# Single mutations in a nanobody against a halobacterial output domain-containing protein

Target, a halobacterial output domain-containing protein or a domain of it: MTDRDETTTERSPDADEPARGDTFGVGVHVTETELRFVVNVPSDIDSGWTDPDEFQRLVERATWERLDQEQVLRTIATHNPVDETVFLGRITLTPDGTVVAHDLREPVFDAE

Starting nanobody (VHH): EVQLVESGGGLVQAGGSLRLSCAASGSILSLFNTGWYRQAPGKQRVVVASITYKGKITYSNSVKGRFTISRDNAKNTVYLQMNSLKPEDTAVYYCWLKGLLSGDYWGQGTQVTVSS

The predicted pose of the binder on its target:
């Protein structure tokens, strides 16, 4: 019998409403021979992501749809030292690849 | 379109020196990993020296201390200075570029012949 009820807080029928997704940080890591796109995955992901390689690809694709990839990567290759990760911002996606929000920026380098 | 033109090969006596050049057009050389490979008759093409887009230089053990790779970004050219040449250095030398966003490019090759 155990009735742990109530706390009914529902699961409400529509609690998962719109705009649901997870927010990823995105950046480029500089190595001696290449530039790597990196995704910072939040520890509290709770969307229905089932394939880690797929979300990496979706996040990267969505990022480059919003930034000029060639310009960003040439700037980083020219100015940033090996082992640095250049932060490009954050992007919020649902598992089907829909971008809900983003705050992405071109890298800015200043020698000061 | 990236094009590479090697020059500087030729015939030289053992103990001599040669300087190979590889001029690139159609792209900015400093944004590539670049290097020199060689292929002796009947053998596979192997790396001789490389310099990464960040400037790290690596040599094969057989040429270390005798060959020096360098790059002049203003002239868009990579060089291989070859000193203390040995008959075993006889080969066709190829310039090689590997892009950060695209594939590899190869020069046509320049012959180096070291007589004993």
């Amino acid at each position: 019998m155990t009735d742990r009820d109530e706390t009914t807080t529902e699961r409400s029928p529509d609690a998962d409403e719109p705009a649901r997704g997870d927010t990823f940080g995105v950046g480029v890591h500089v190595t001696e021979t290449e530039l790597r796109f990196v995704v910072n995955v939040p520890s509290d992901i709770d969307s229905g992501w089932t394939d880690p390689d797929e979300f990496q690809r979706l996040v990267e694709r969505a990022t480059w749809e919003r930034l000029d990839q060639e310009q960003v990567l040439r700037t980083i290759a020219t100015h940033n030292p090996v082992d640095e990760t250049v932060f490009l911002g954050r992007i919020t996606l649902t598992p089907d690849g829909t971008v809900v929000a983003h705050d992405l920026r071109e890298p800015v380098f200043d020698a000061e | 379109e990236v094009q590479l033109v090697e020059s500087g090969g030729g015939l030289v006596q053992a103990g001599g020196s040669l300087r190979l050049s590889c001029a690139a057009s159609g792209s900015i050389l400093s944004l590539f990993n670049t290097g020199w490979y060689r292929q002796a008759p009947g053998k596979q093409r192997v790396v001789v020296a490389s310099i990464t887009y960040k400037g790290k230089i690596t040599y094969s053990n057989s040429v270390k201390g005798r060959f020096t790779i360098s790059r002049d970004n203003a002239k868009n050219t990579v060089y291989l200075q070859m000193n203390s040449l040995k008959p075993e250095d006889t080969a066709v030398y190829y310039c090689w570029l590997k892009g950060l966003l695209s594939g590899d490019y190869w020069g046509q090759g320049t012959q180096v012949t070291v007589s004993s």

Residues are numbered sequentially along each chain, not by an antibody scheme. All structures and binding outcomes come from computation, and none is measured.

The site spans a target strand containing E34 and L35, the preceding loop with T31 and T33, and a helix carrying R74 and A77. In the nanobody's CDR1, L31 rests against target R74, and N33 hydrogen-bonds to the backbone of target T33. In CDR2, Y53 hydrogen-bonds to the backbone of target T31 and lies against T33, E34, L35 and A77. In CDR3, L100 contacts target L35. Each round tests one mutation on the baseline, the best design up to that point.

## Y to W at position 53

Changing Y to W at position 53 in CDR2 gives a better predicted binder. The tryptophan keeps the hydrogen bond to the target's T31 backbone and the contacts with E34, L35 and A77, while exchanging T33 for V30. Its larger ring probably covers this partly nonpolar patch more fully. Nanobody K54 also gains contact with target E32, and nanobody L101 with target R57. W53 enters the baseline.

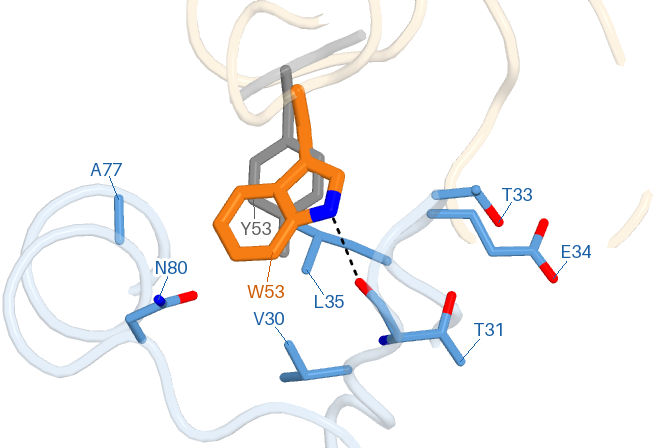
Y to W at position 53 near target V30, T31, L35 and A77, with the old binder laid onto the new pose, the old side chain gray, the new one orange and target residues blue. Here and below, any dashes link polar atoms that lie close in one sampled model; the text counts only contacts that most of the models share.

## G to L at position 99

With G to L at position 99 in CDR3, the nanobody is a far poorer predicted binder. The glycine only grazes target L35, and the leucine variant has no reliable placement on the target. The loop may need glycine's small size or backbone freedom here.

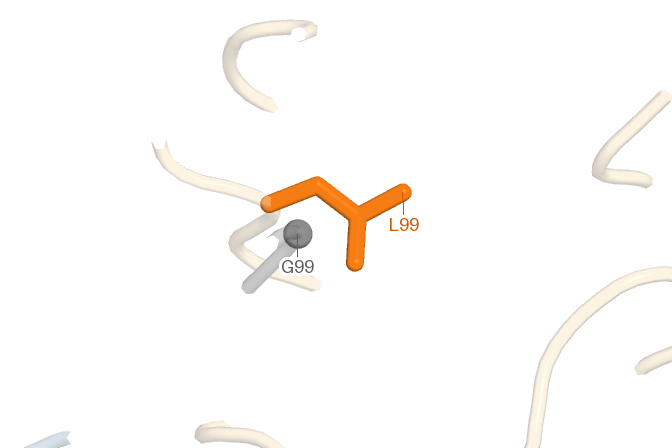
G to L at position 99, with no target residue near enough to draw.

## L to K at position 101

The mutation L to K at position 101 in CDR3 makes a much poorer predicted binder. The leucine lies against target F37 and the helix residues Q56, R57 and E60. Lysine could in principle pair with E60, but no dependable complex emerges. A charged tip may be ill suited to a spot bordered by F37 and the positive R57.

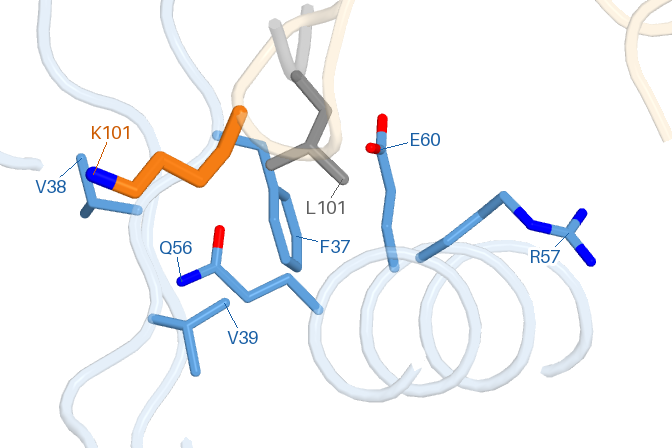
L to K at position 101, with target F37, Q56, R57 and E60.

## L to V at position 100

A change of L to V at position 100 in CDR3 yields a far poorer predicted binder. In the baseline, the leucine sits among target L35, F37, W64 and L73, and its backbone hydrogen-bonds to that of F37. The valine variant's pose is uncertain. Shorter and branched next to the backbone, valine may fit this hydrophobic pocket badly.

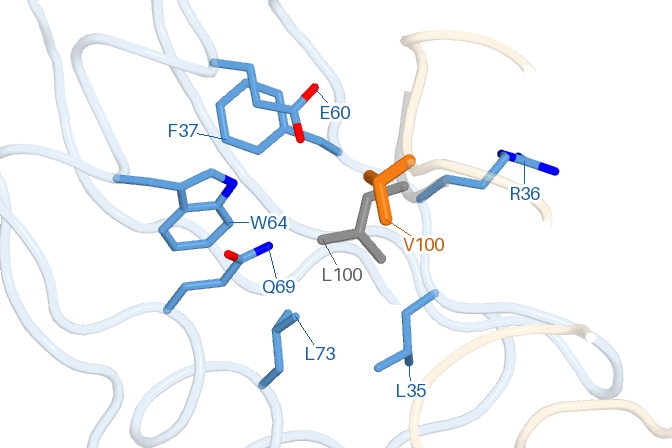
L to V at position 100, with target L35, F37, W64 and L73.

## T to S at position 52

After T to S at position 52 in CDR2, the design is a much poorer predicted binder. The threonine only brushes target E32 and T33, and serine makes no consistent contact. Nanobody W53 gains target T33, while nanobody L101 loses target R57. These small shifts do not explain so large a drop.

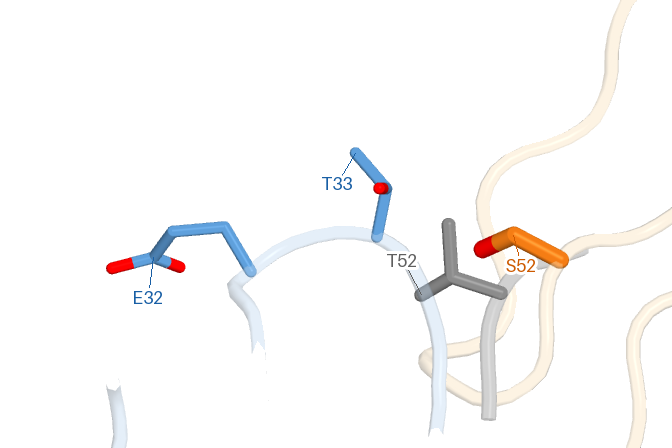
T to S at position 52, with target E32 and T33.

## L to H at position 101

Substituting L to H at position 101 produces a far poorer predicted binder. Histidine stays against target Q56 and E60 and hydrogen-bonds to E60, but it loses F37 and R57. Nanobody K98 also loses its salt bridge to target E34, although nanobody N33 and W53 gain contact with target E34 and T33, respectively. The new polar bond apparently cannot make up for the lost packing and charge pair.

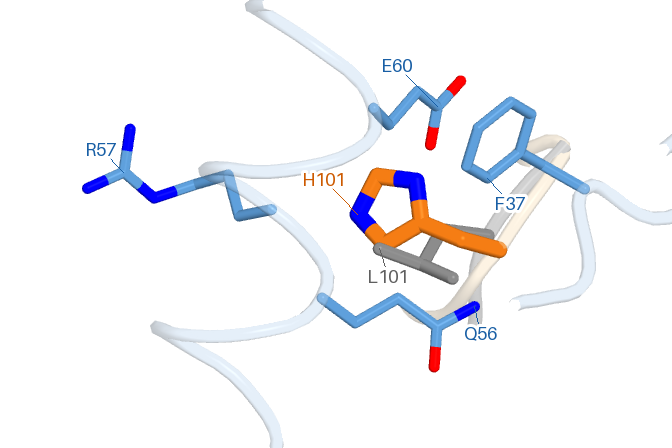
L to H at position 101, with target F37, Q56, R57 and E60.

## K to L at position 54

The variant with K to L at position 54 in CDR2 is a much poorer predicted binder. The lysine lies along target E32, forms a salt bridge with it and hydrogen-bonds to target N80. Leucine can form neither bond, which may be why no convincing pose is found.

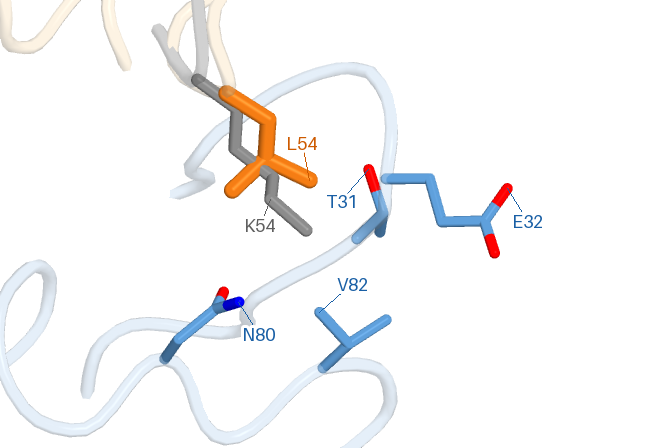
K to L at position 54, with target T31, E32 and N80.

## K to S at position 54

Changing K to S at position 54 also gives a far poorer predicted binder. Lysine's links to target E32 and N80 give way to an unresolved pose. Serine is polar but short and uncharged, so the two variants together suggest that this position needs both reach and positive charge.

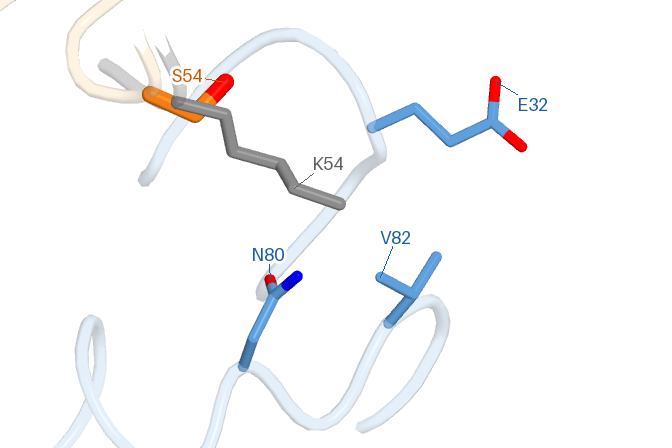
K to S at position 54, with target E32, N80 and V82.

## L to I at position 31

With L to I at position 31 in CDR1, the result is a much poorer predicted binder. Isoleucine keeps leucine's contacts with target L73 and R74 and adds A77. Nanobody S30 gains a hydrogen bond to target R74, while nanobody L101 loses target R57. The contacts do not account for the decline, though branching next to the backbone might strain the loop.

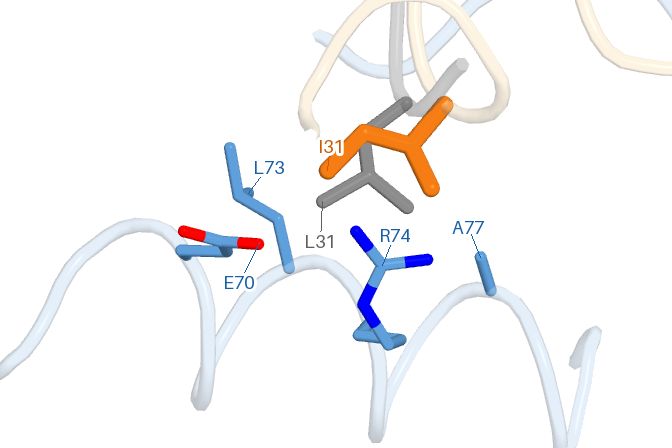
L to I at position 31, with target L73, R74 and A77.

## L to I at position 100

The mutation L to I at position 100 leaves a far poorer predicted binder. Leucine occupies the target's L35, F37, W64 and L73 pocket, whereas the isoleucine variant cannot be placed with confidence. The two are equal in size, which points to shape. Like valine, isoleucine branches at its first side-chain carbon, which may hinder entry or disturb the backbone pairing with F37.

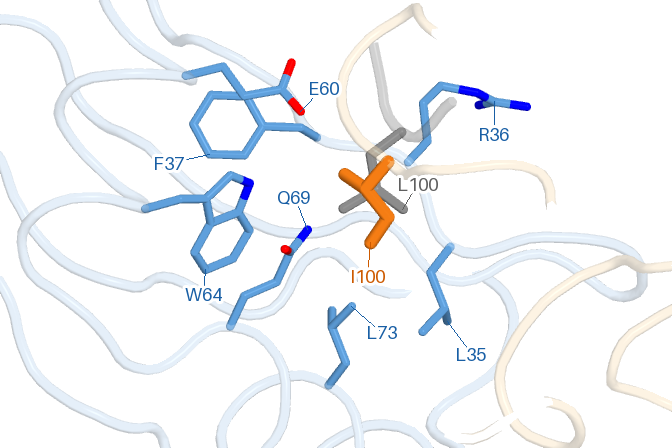
L to I at position 100, with target L35, F37, W64 and L73.

## T to N at position 52

From T to N at position 52 comes a much poorer predicted binder. Asparagine skims target E32 and T33 just as threonine does. However, nanobody W53 loses its hydrogen bond to the target's T31 backbone, and nanobody K54 no longer lies against target E32. Since serine also fares badly, threonine may act mainly by holding CDR2 in shape.

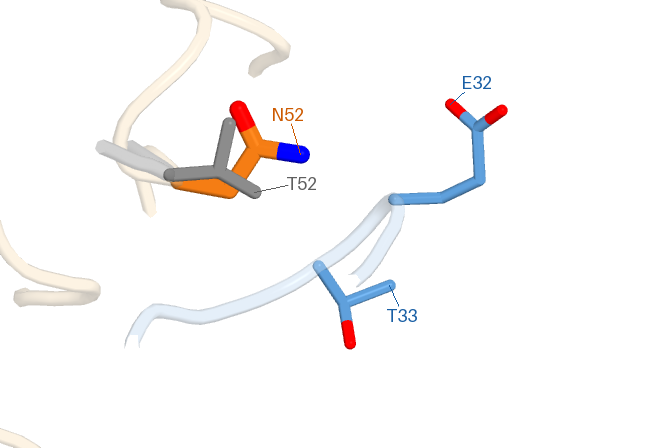
T to N at position 52, with target E32 and T33.

## L to D at position 31

Introducing L to D at position 31 makes a far poorer predicted binder. Leucine covers target L73 and R74, and although aspartate might be expected to pair with the arginine, no trustworthy pose results. This helix face seems to need nonpolar surface, which a short, charged side chain lacks.

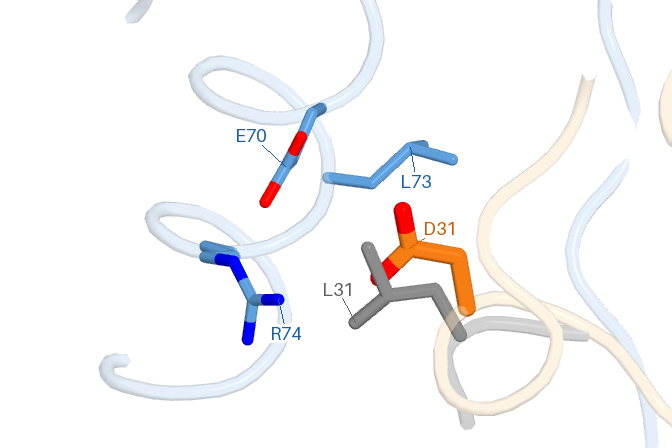
L to D at position 31 near target E70, L73 and R74, with the variant laid onto the earlier design's pose.

## G to N at position 99

The nanobody with G to N at position 99 is a much poorer predicted binder. Glycine's light touch on target L35 is replaced by an ill-defined complex. Polar and nonpolar replacements now behave alike, suggesting that the difficulty lies in adding a side chain to this part of CDR3.

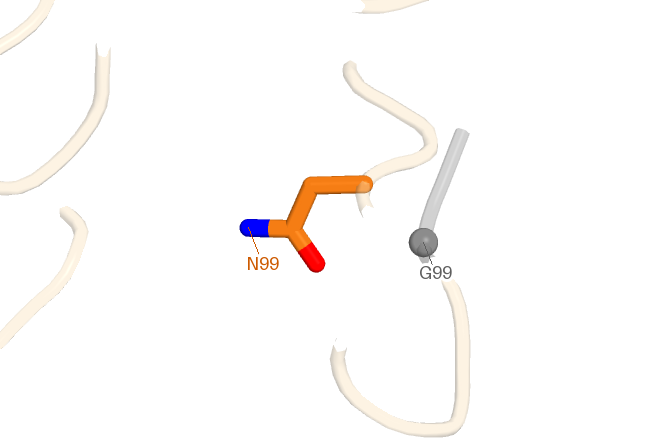
G to N at position 99, with no target residue near enough to draw.

## L to F at position 31

Changing L to F at position 31 produces a better predicted binder. Phenylalanine retains target L73 and R74 and extends to A77, while nanobody W53 gains target T33. Isoleucine reaches the same residues and fares badly, so the additional contacts alone are not the explanation. A broad, flat ring may simply lie better along this helix. F31 joins W53 in the baseline.

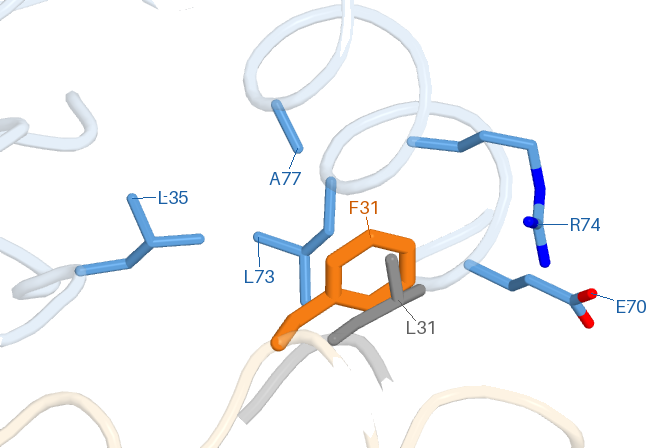
L to F at position 31, with target L73, R74 and A77.

## L to V at position 101

With L to V at position 101, the design is a far poorer predicted binder. Valine keeps target F37, Q56 and E60 but loses R57, and nanobody F32 loses target L73. Taken with lysine and histidine, this suggests that the position needs leucine's length and shape as well as its nonpolar character.

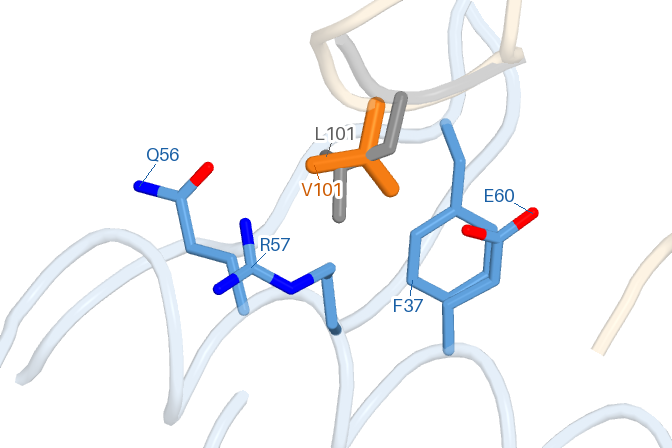
L to V at position 101, with target F37, Q56, R57 and E60.

## I to Y at position 28

The mutation I to Y at position 28 in CDR1 gives a poorer predicted binder. Tyrosine lies against target E70 as isoleucine does and adds a hydrogen bond to it, and nanobody F31 also reaches E70. These gains leave the decline unexplained, though a hydrogen bond exposed to water often contributes little.

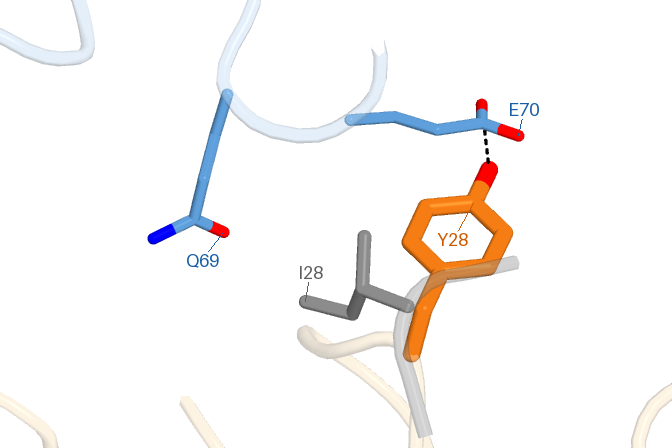
I to Y at position 28, with target Q69 and E70.

## L to F at position 100

A change of L to F at position 100 yields a better predicted binder. In the current baseline, leucine contacts target L35, F37 and L73. Phenylalanine keeps these and adds R36, E60 and W64. The backbone hydrogen bond to target F37 is lost, but the backbones of nanobody L101 and S102 now hydrogen-bond to target E60. The ring probably fills the pocket more completely while avoiding the early branching of valine and isoleucine. F100 is retained.

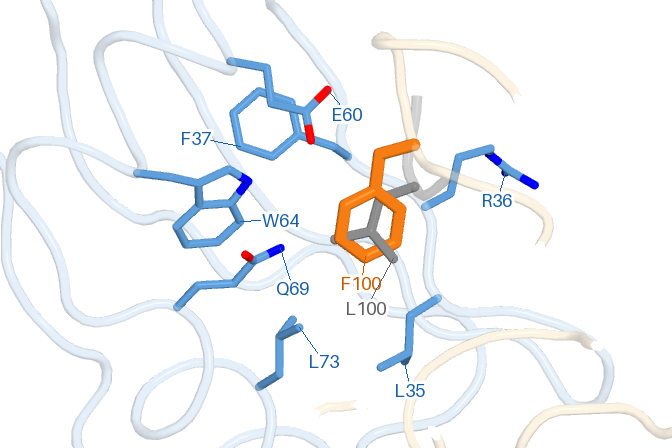
L to F at position 100, with target L35, R36, F37, E60, W64 and L73.

## The final design

The best design combines F31, W53 and F100. It is a far better predicted binder than the starting nanobody, and its interface is modelled with confidence.

Final sequence: EVQLVESGGGLVQAGGSLRLSCAASGSILSFFNTGWYRQAPGKQRVVVASITWKGKITYSNSVKGRFTISRDNAKNTVYLQMNSLKPEDTAVYYCWLKGFLSGDYWGQGTQVTVSS

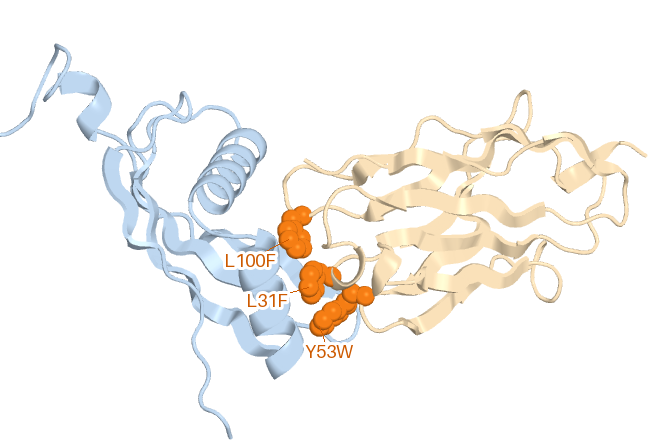
The whole final complex, with the target pale blue, the nanobody pale orange and the side chains that differ from the start as orange spheres.

## What this target wants from a binder

The predictions favor an aromatic residue in each CDR. Nanobody F31 lies along target L73, R74 and A77. W53 covers target V30, L35 and A77 while bonding to the T31 backbone, and F100 occupies the pocket formed by target L35, F37, W64 and L73.

Around these, they favor a long, positive side chain at nanobody position 54 for target E32 and N80, and leucine at 101 against target F37, Q56 and E60. T52 and G99 are best kept despite their minimal contact, probably for loop shape, and isoleucine is preferred to tyrosine at 28. The model also includes a salt bridge from nanobody K98 to target E34 and a hydrogen bond from nanobody N33 to the target's T33 backbone, though neither position is varied.

The predictions argue against side chains that branch next to the backbone at 31, 100 and 101, and against charged or polar replacements at 31 and 101. They also disfavor trading nonpolar packing for a side-chain hydrogen bond, or assuming that a chemically similar residue will fit.